Q: A tryptophan on a helix near the N-terminus marks this site on mycobactin synthase protein K, from Mycobacteriaceae, and the binder is a 64-residue miniprotein.

The target, possibly a single domain, is: MIGSWHGTDGGYLELYWAAKDLISHYYDADPYDLGLHAAIADLSKVNRGFGPLLLPRIVASVFANEPRCRRIMFDPDHRNTATRRLCEWAGCKFLGEHDTTNRRMALYALEAPTTAA

The starting binder is: SSFYDNVYKVVVLEFGDRAVLILFSKQGIRILFVSRKSGKEIVRELKELLGSKLTVDIEEVPPN

This is the structural model for those sequences.
């Protein structure tokens, strides 16, 4: 029933297990790495620049509530400069550009803090 | 579905007339974008759908 909750006019995003996704072929994936395919920059367009405010809160909540996850992966299209700059601003490690079967992605990893706080 | 049956926590990030819901489940994590609802309305609806013992945390995110 919640999946039919229609207040979600802005859409929804899934975090996926990166080790089971195609991106795991392009880096040394940990079994509990999470990934987020959707561009945070789309949130910035809709929410007038709230991307920088939302991303830290989202990733902090994920790390706090899934402690097995030590990295969150982002795979924007290589031409998505807004999302790439947000990844850089957030302190992600850049893992190169890679051609996949249907696109060229820029791969980024955001590492969990060394303490759970 | 099995995802929503296994949701154990929701974090609601409020900003303006919108909210971001982060749903934590044994199956994974989903993020929902909601408009035109207050955090209190969201909590009430979530507890009706998922059970009254669901843990829901609300955080206000200032726009500037």
């Amino acid at each position: 029933m919640i999946g039919s909750w229609h207040g979600t006019d802005g859409g929804y995003l899934e975090l996926y297990w990166a080790a089971k996704d195609l991106i795991s072929h392009y880096y040394d994936a940990d079994p509990y790495d999470l990934g987020l395919h959707a561009a945070i920059a789309d949130l910035s367009k809709v929410n007038r620049g709230f991307g920088p405010l939302l991303l830290p809160r989202i990733v902090a909540s994920v790390f706090a509530n899934e402690p097995r996850c030590r990295r969150i992966m982002f795979d924007p299209d290589h031409r998505n400069t807004a999302t790439r700059r947000l990844c850089e601003w957030a302190g992600c490690k850049f893992l190169g550009e890679h051609d996949t079967t249907n696109r060229r992605m820029a791969l980024y990893a955001l590492e969990a803090p060394t303490t759970a706080a | 579905s099995s995802f929503y049956d296994n949701v154990y926590k929701v974090v609601v990030l409020e900003f303006g007339d919108r909210a971001v819901l982060i749903l934590f489940s044994k199956q994974g994590i989903r993020i929902l974008f909601v408009s035109r609802k207050s955090g209190k309305e969201i909590v009430r609806e979530l507890k009706e759908l998922l059970g009254s013992k669901l843990t829901v945390d609300i955080e206000e995110v200032p726009p500037n």

How do they meet?

A: The binder's helices gather around target Trp5 and Ile2. Its third strand pairs with the target strand from Gly11 to Leu15, and its sheet covers the target helix bearing Arg57 and Asn65. Every structure and binding outcome here is a computer prediction, not a measurement. Each design mutates the incumbent, the best binder so far, and is compared with it.

Q: Tyr4, in the binder's first helix, rests on target Ile2. Is predicted binding increased, decreased or unchanged by Y4H?

A: Unchanged, so Tyr4 stays. Histidine also rests on Ile2, suggesting that a smaller ring can serve.

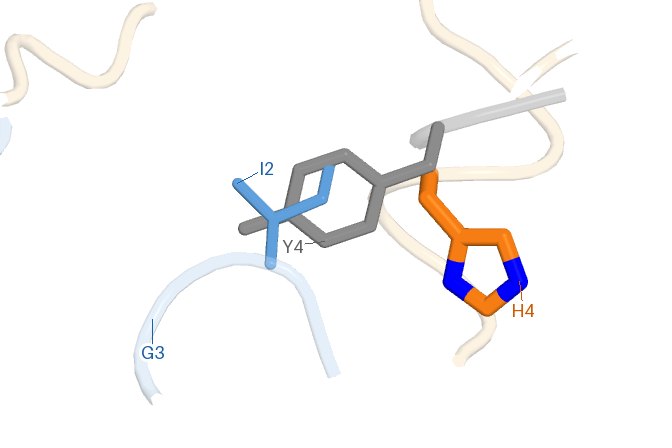
Y4H near target Ile2 and Gly3, with the old side chain gray, the new one orange and target residues blue. Throughout, dashed lines are the polar contacts of just the one model drawn; only those that persist from model to model count as bonds in the text.

Q: Binder Lys26 sits in a loop with no lasting target contact. Is the K26P variant predicted to bind more strongly or more weakly?

A: More strongly, and it becomes the incumbent. The backbone of Pro26 hydrogen-bonds to target Trp17. Proline restricts backbone motion, so it may hold the loop in a shape suited to that bond.

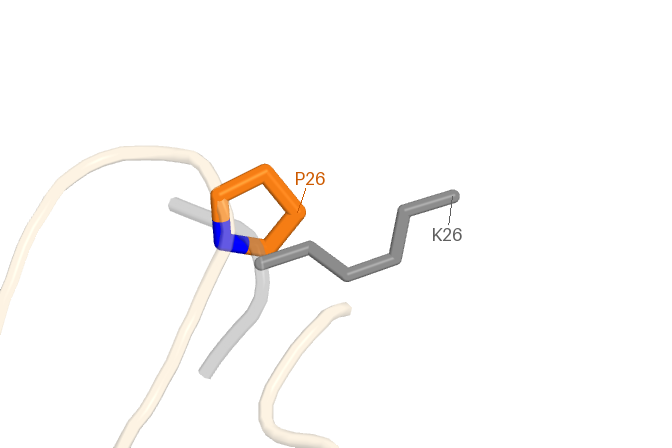
K26P, with no target residue near enough to draw.

Q: Phe15, on the binder's first strand, lies against target Leu54. Can you tell me whether F15L improves or worsens predicted binding?

A: Neither; it looks neutral and is dropped. Leucine only grazes Leu54, while binder Arg18 settles on target Phe50 and binder Phe33 on target Ile58, perhaps compensating.

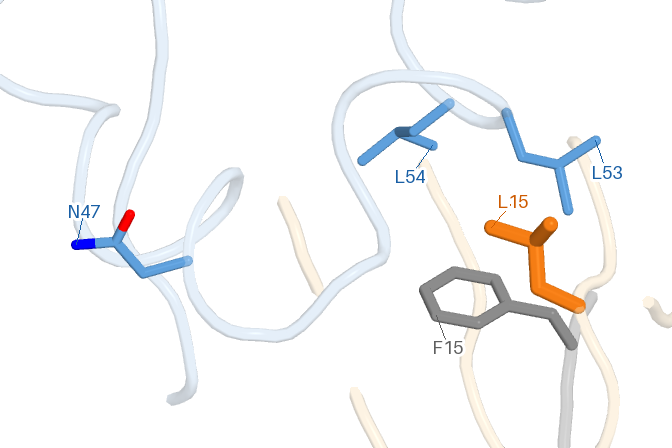
F15L beside target Asn47, Leu53 and Leu54.

Q: On that strand, binder Tyr8 brushes target Glu66, and Phe15 still meets target Leu54. How would you classify predicted binding with Y8H and F15G?

A: Unchanged; neither is kept. His8 has no stable contact and Gly15 hardly reaches target Phe50, which binder Arg18 and Val20 now cover. The ring at binder position 15 appears dispensable.

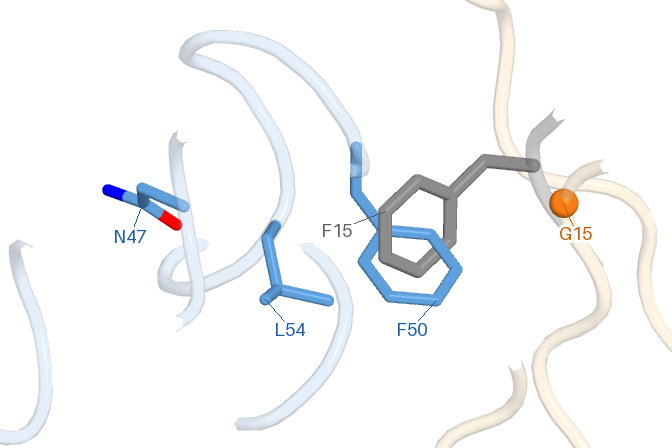
F15G beside target Asn47, Phe50 and Leu54.

Q: Ile22, on the binder's second strand, touches target Ile58. Stronger or weaker predicted binding for I22V?

A: About equal, so Ile22 remains. The shorter valine only skims target Ser61 and Val62. A new salt bridge from binder Asp17 to target Arg48 may offset the lost packing.

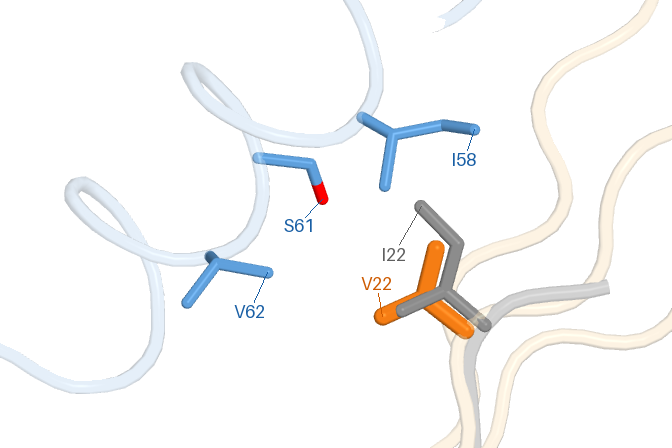
I22V near target Ile58, Ser61 and Val62.

Q: The binder's terminal Asn64 grazes target Leu53. Does N64L improve or worsen predicted binding?

A: Neither, and it is set aside. Leucine does nestle against Leu53, but a contact from a presumably mobile chain end may be worth little.

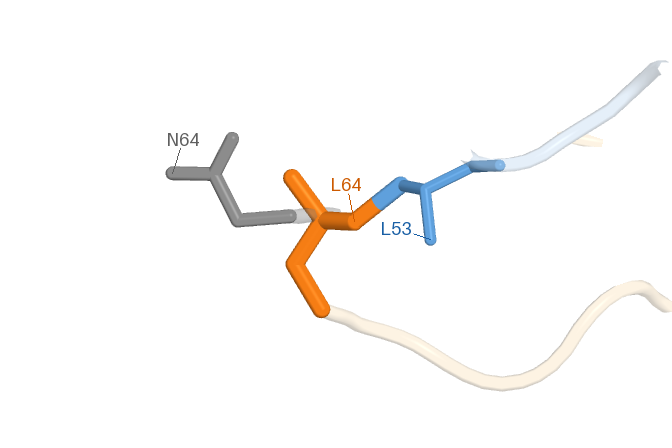
N64L beside target Leu53.

Q: Binder Phe24, on the second strand, covers target Val62 and Asn65. On the third, Leu32 touches target Tyr12, while Phe33 bonds to the target's Gly11 backbone and contacts its Leu13, Val46, Asn47 and Phe50. Classify the predicted effect of F24W, L32A and F33A together.

A: Sharply decreased binding is predicted, so the incumbent stands. No reliable bound arrangement emerges. The alanines remove hydrophobic bulk and tryptophan may crowd its site, but their effects cannot be separated.

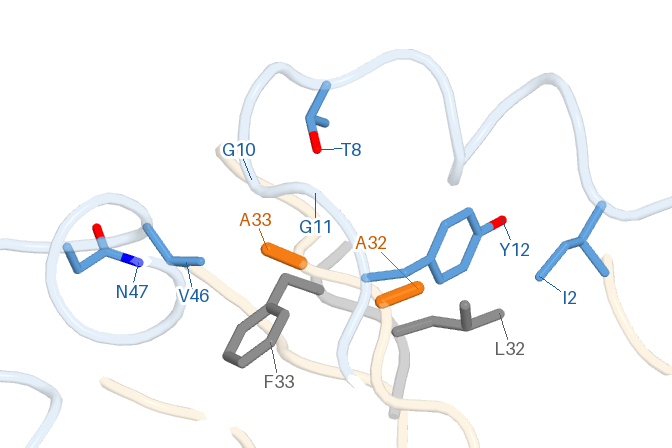
F33A and L32A near target Gly11, Tyr12, Val46 and Asn47.

Q: Binder Gly16, in a loop, and Ser38, in the second helix, make no regular target contact. Arg18, on the second strand, just reaches target Asn47. With G16K, R18F and S38I, is predicted binding stronger or weaker?

A: Stronger, and all three enter the incumbent. Phe18 lies against target Asn47 and Leu54, while Lys16 and Ile38 stay clear of the target. Binder Glu59 loses its salt bridge to target Arg57. Added hydrophobic contact could explain the gain, but so could indirect effects of the other two mutations.

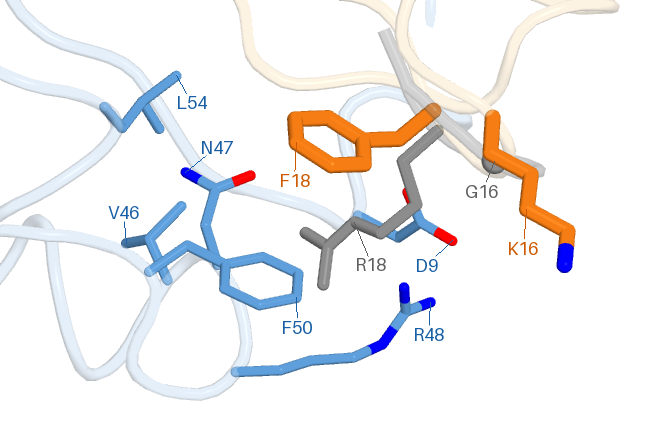
R18F and G16K near target Asn47, Phe50 and Leu54.

Q: Glu45, in the binder's second helix, hydrogen-bonds to target Trp5. Is E45K expected to improve or worsen binding?

A: Neither, and Glu45 is retained. Lysine makes no lasting contact, so that hydrogen bond seems to contribute little.

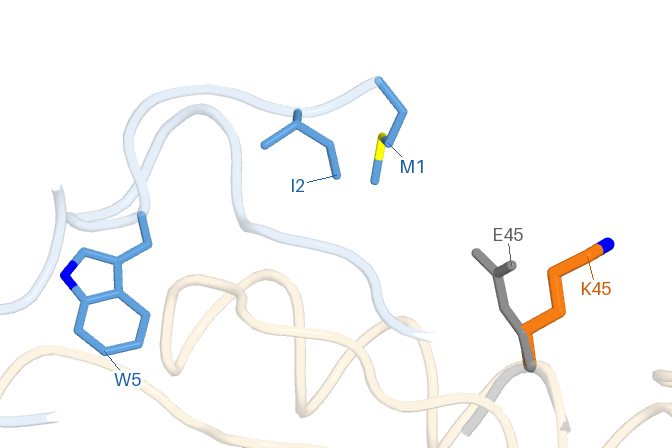
E45K near target Met1, Ile2 and Trp5.

Q: The binder's own Ile58, on its fourth strand, has no persistent target contact. Does I58T leave predicted binding increased, decreased or unchanged?

A: Unchanged, and it is not adopted. Threonine also stays off the target, and its branched shape probably suits the strand similarly.

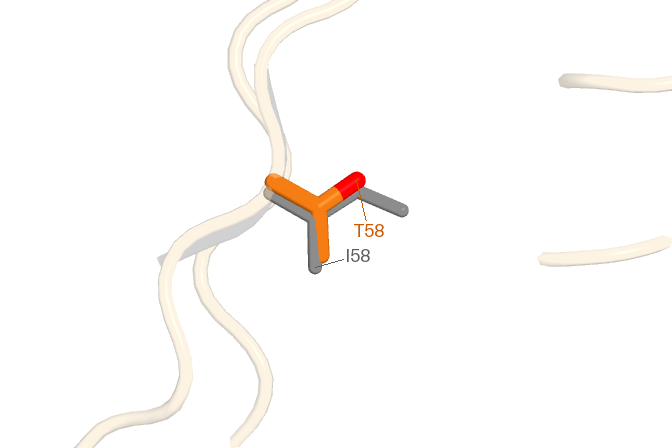
I58T, with no target residue within drawing range.

Q: Binder Phe24 sits on target Val62 and Asn65, Glu45 bonds to target Trp5, and Leu49, in the second helix, meets target Ile2. Stronger or weaker predicted binding for F24S, E45R and L49F?

A: Much weaker, with no dependable docking; all are discarded. Since a positive charge at binder position 45 is tolerated with lysine, suspicion falls on losing the Phe24 ring or enlarging Leu49.

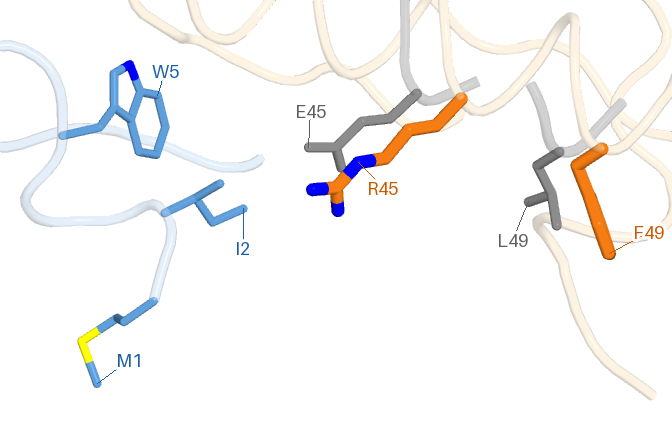
E45R and L49F near target Met1, Ile2 and Trp5.

Q: Ile31, on the binder's third strand, pairs with the backbone of target Leu13 and leans on target Leu15. Does I31M improve or worsen predicted binding?

A: It worsens the prediction greatly, so Ile31 stays. Methionine keeps both contacts and also packs against target Leu13, Leu36 and Ile58. However, binder Pro26 loses target Trp17, binder Ile29 loses target Leu34, and binder Val20 loses target Ile58. A longer, flexible side chain may unsettle neighbours that the branched isoleucine keeps seated, so touching more residues need not help.

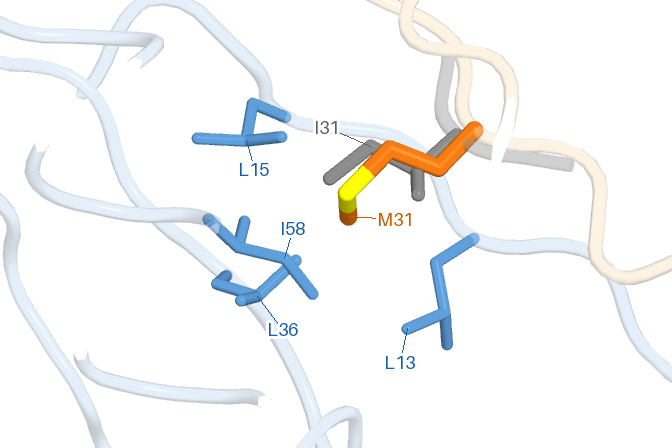
I31M among target Leu13, Leu15, Leu36 and Ile58.

Q: Binder Lys9, on the first strand, hydrogen-bonds to target Asn65. Arg30, on the third, bonds to target Tyr12 and forms a salt bridge with target Glu14. Phe33 bonds to the target's Gly10 and Gly11 backbone and fills a pocket lined by its Leu13, Leu43, Val46, Leu54 and Ile58. How do you classify predicted binding with K9L, R30Y and F33V?

A: Greatly decreased, and none carries forward. Leu9 and Tyr30 still touch their partners but lose the polar bonds, and Val33 retains only target Gly11. Both the vacated pocket and the missing bonds could contribute.

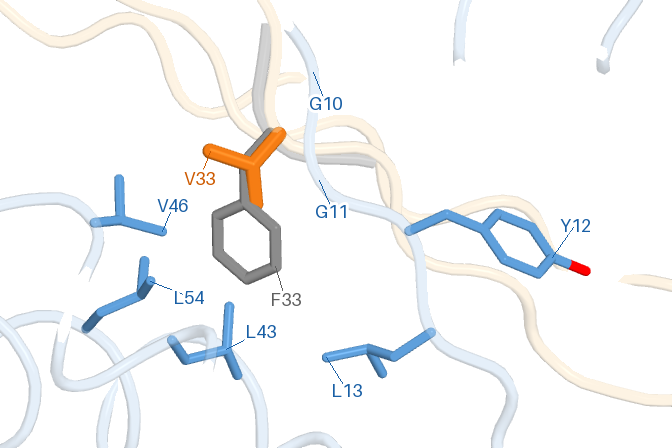
F33V near target Gly11, Leu13, Leu43, Val46 and Leu54.

Q: Binder Phe18 rests on target Asn47 and Leu54, and Phe33 occupies that pocket. Is predicted binding stronger or weaker with F18E and F33W?

A: About equal, so the incumbent holds. Glu18 touches target Phe50. Trp33 keeps the backbone bond to target Gly11 and shifts toward target Lys45, Phe50 and Leu54. Another large aromatic seems acceptable here, and Phe18 looks nonessential.

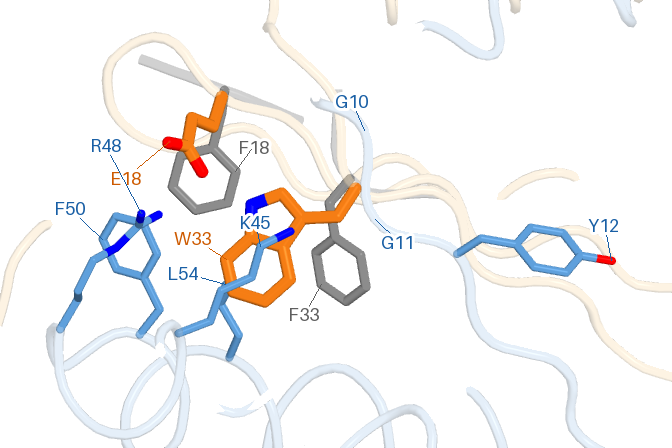
F33W and F18E near target Gly11, Lys45, Phe50 and Leu54.

Q: Binder Arg30 engages target Tyr12 and Glu14, Ile42 in the second helix touches target Trp5, and Pro62 in the tail grazes target Arg57. Do R30H, I42A and P62L improve or worsen predicted binding?

A: They worsen it and are dropped. His30 keeps the Tyr12 hydrogen bond but not the Glu14 salt bridge, plausibly because histidine is shorter and mostly uncharged. Ala42 still touches Trp5 and Leu62 has no firm contact; either could share the blame.

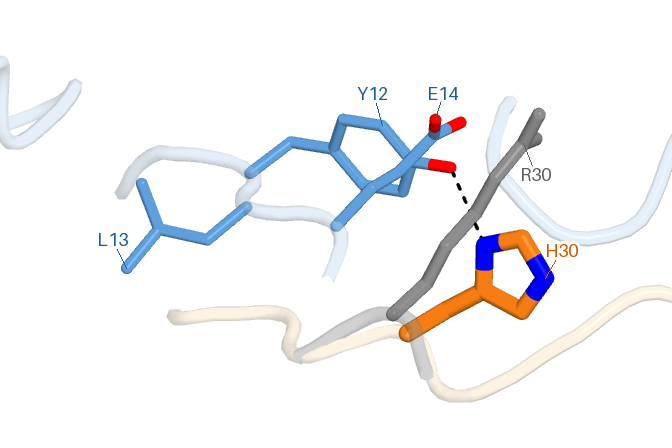
R30H beside target Tyr12, Leu13 and Glu14.

Q: Val20, on the binder's second strand, meets target Ile58. Binder Arg30 holds target Tyr12 and Glu14, and Ile31 holds target Leu13 and Leu15. Classify predicted binding with V20W, R30N and I31A.

A: Steeply decreased, with no trustworthy placement of the binder, so none is kept. Tryptophan may be too bulky, asparagine cannot form a salt bridge, and alanine offers little packing. Any of these could be responsible.

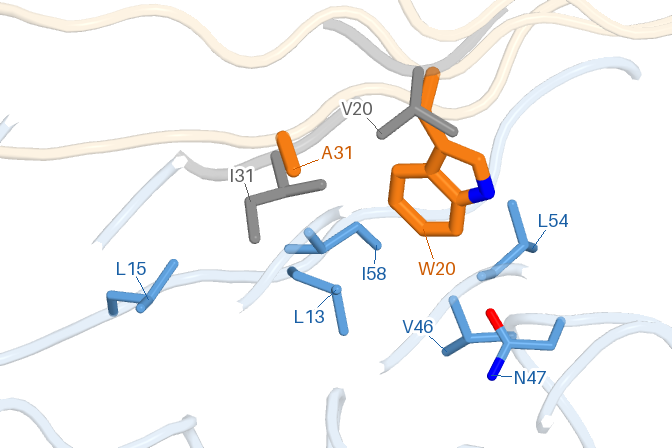
V20W and I31A near target Leu13, Leu15, Leu54 and Ile58.

Q: Gly28, on the binder's third strand, lightly touches target Leu15 and Trp17. Stronger or weaker predicted binding for G28V?

A: About equal; Gly28 remains. Valine leans on target Glu14, and the backbone of binder Gln27 bonds to target Trp17. Lost contacts with target Val46 and Ile2 may cancel these gains.

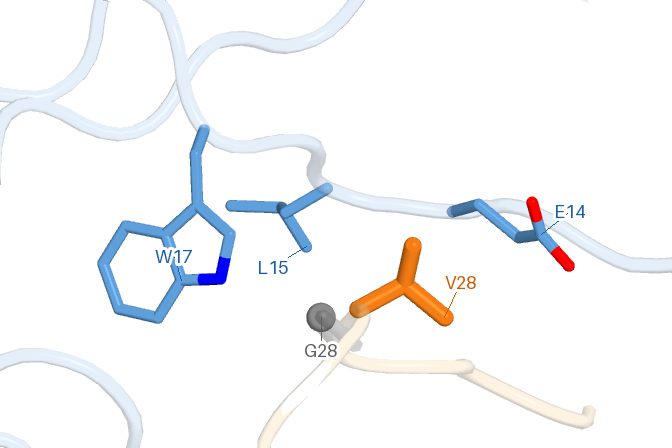
G28V beside target Glu14, Leu15 and Trp17.

Q: Binder Leu13, on the first strand, only brushes target Arg57 and Ile58, while Phe18 contacts target Asn47 and Leu54. Do L13F and F18R improve or worsen predicted binding?

A: They improve it, giving a new incumbent. Phe13 lies against target Arg57 and Ser61, and the restored Arg18 forms a salt bridge with target Asp9 and rests on target Phe50. An aromatic face suits an arginine neighbour, and the charge pair may help too, though neither mutation is tested alone.

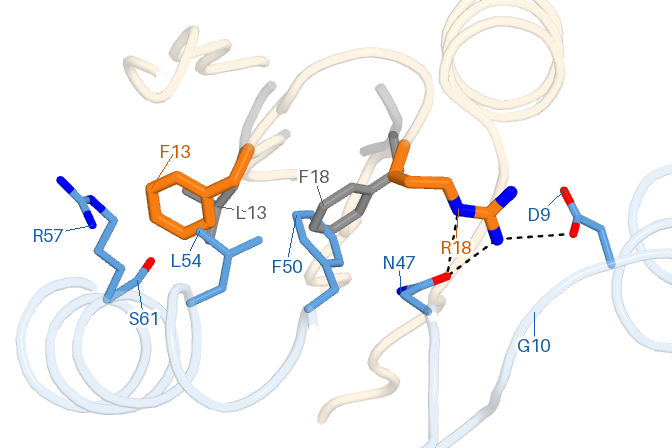
F18R and L13F near target Asp9, Phe50, Arg57 and Ser61.

Q: Val11, on the binder's first strand, skims target Ser61 and Asn65, and binder Phe24 covers target Val62 and Asn65. Is predicted binding increased, decreased or unchanged by V11A and F24G?

A: Heavily decreased, and both are dropped. Ala11 just reaches Ser61 and Gly24 just reaches Asn65. Binder Lys9 also lets go of Asn65, and binder Phe13 of Ser61. Removing both side chains probably hollows out the surface supporting this target helix.

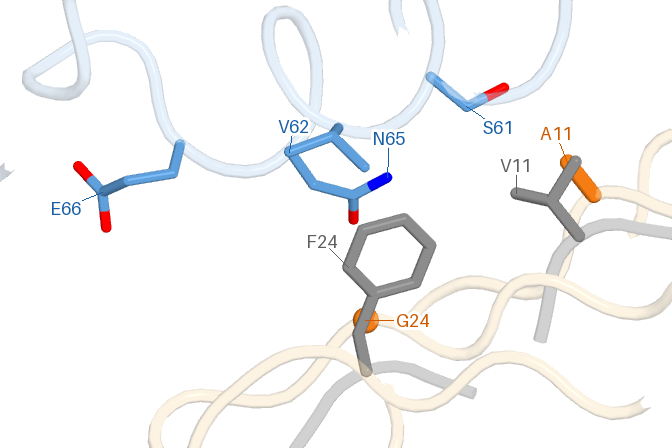
F24G and V11A near target Ser61, Val62, Asn65 and Glu66.

Q: Which design comes out best overall?

A: The one carrying L13F, G16K, K26P and S38I, with position 18 back to arginine. Its modelled interface is confident, and it is predicted to bind far better than the starting binder.

Its sequence is: SSFYDNVYKVVVFEFKDRAVLILFSPQGIRILFVSRKIGKEIVRELKELLGSKLTVDIEEVPPN

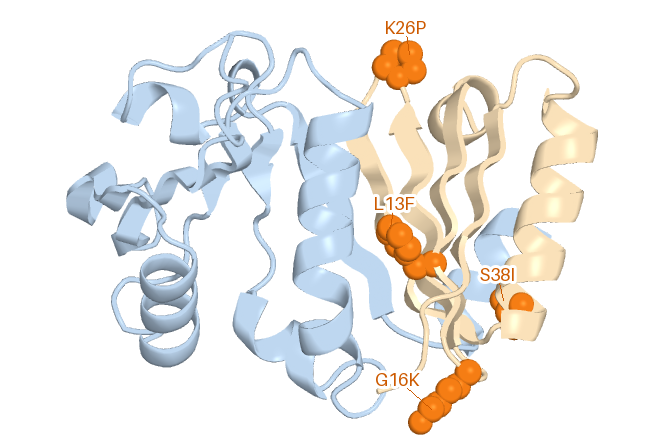
The final complex, with the target pale blue, the binder pale orange and side chains differing from the start as orange spheres.

Q: What does this target want from a binder?

A: The predictions favor a strand paired with target Gly11 to Leu15. On that binder strand, they favor isoleucine at 31, a large aromatic at 33 for the hydrophobic pocket, and arginine at 30 facing target Glu14. Proline in the preceding loop, at 26, is the one gain traced to a single mutation.

Against the target helix, they favor binder Phe24 over target Val62 and Asn65, Lys9 bonding to Asn65, and probably Phe13 beside target Arg57. Hydrophobic binder residues at 42 and 49 cover target Trp5 and Ile2, while binder positions 4, 15, 18, 22 and 45 accept the substitutions tried in at least one design without a predicted penalty.

The clearest thing to avoid is methionine at binder position 31. Every design that replaces Phe24, shrinks Phe33 or removes Arg30 is also predicted to bind worse, though those mutations always come with others.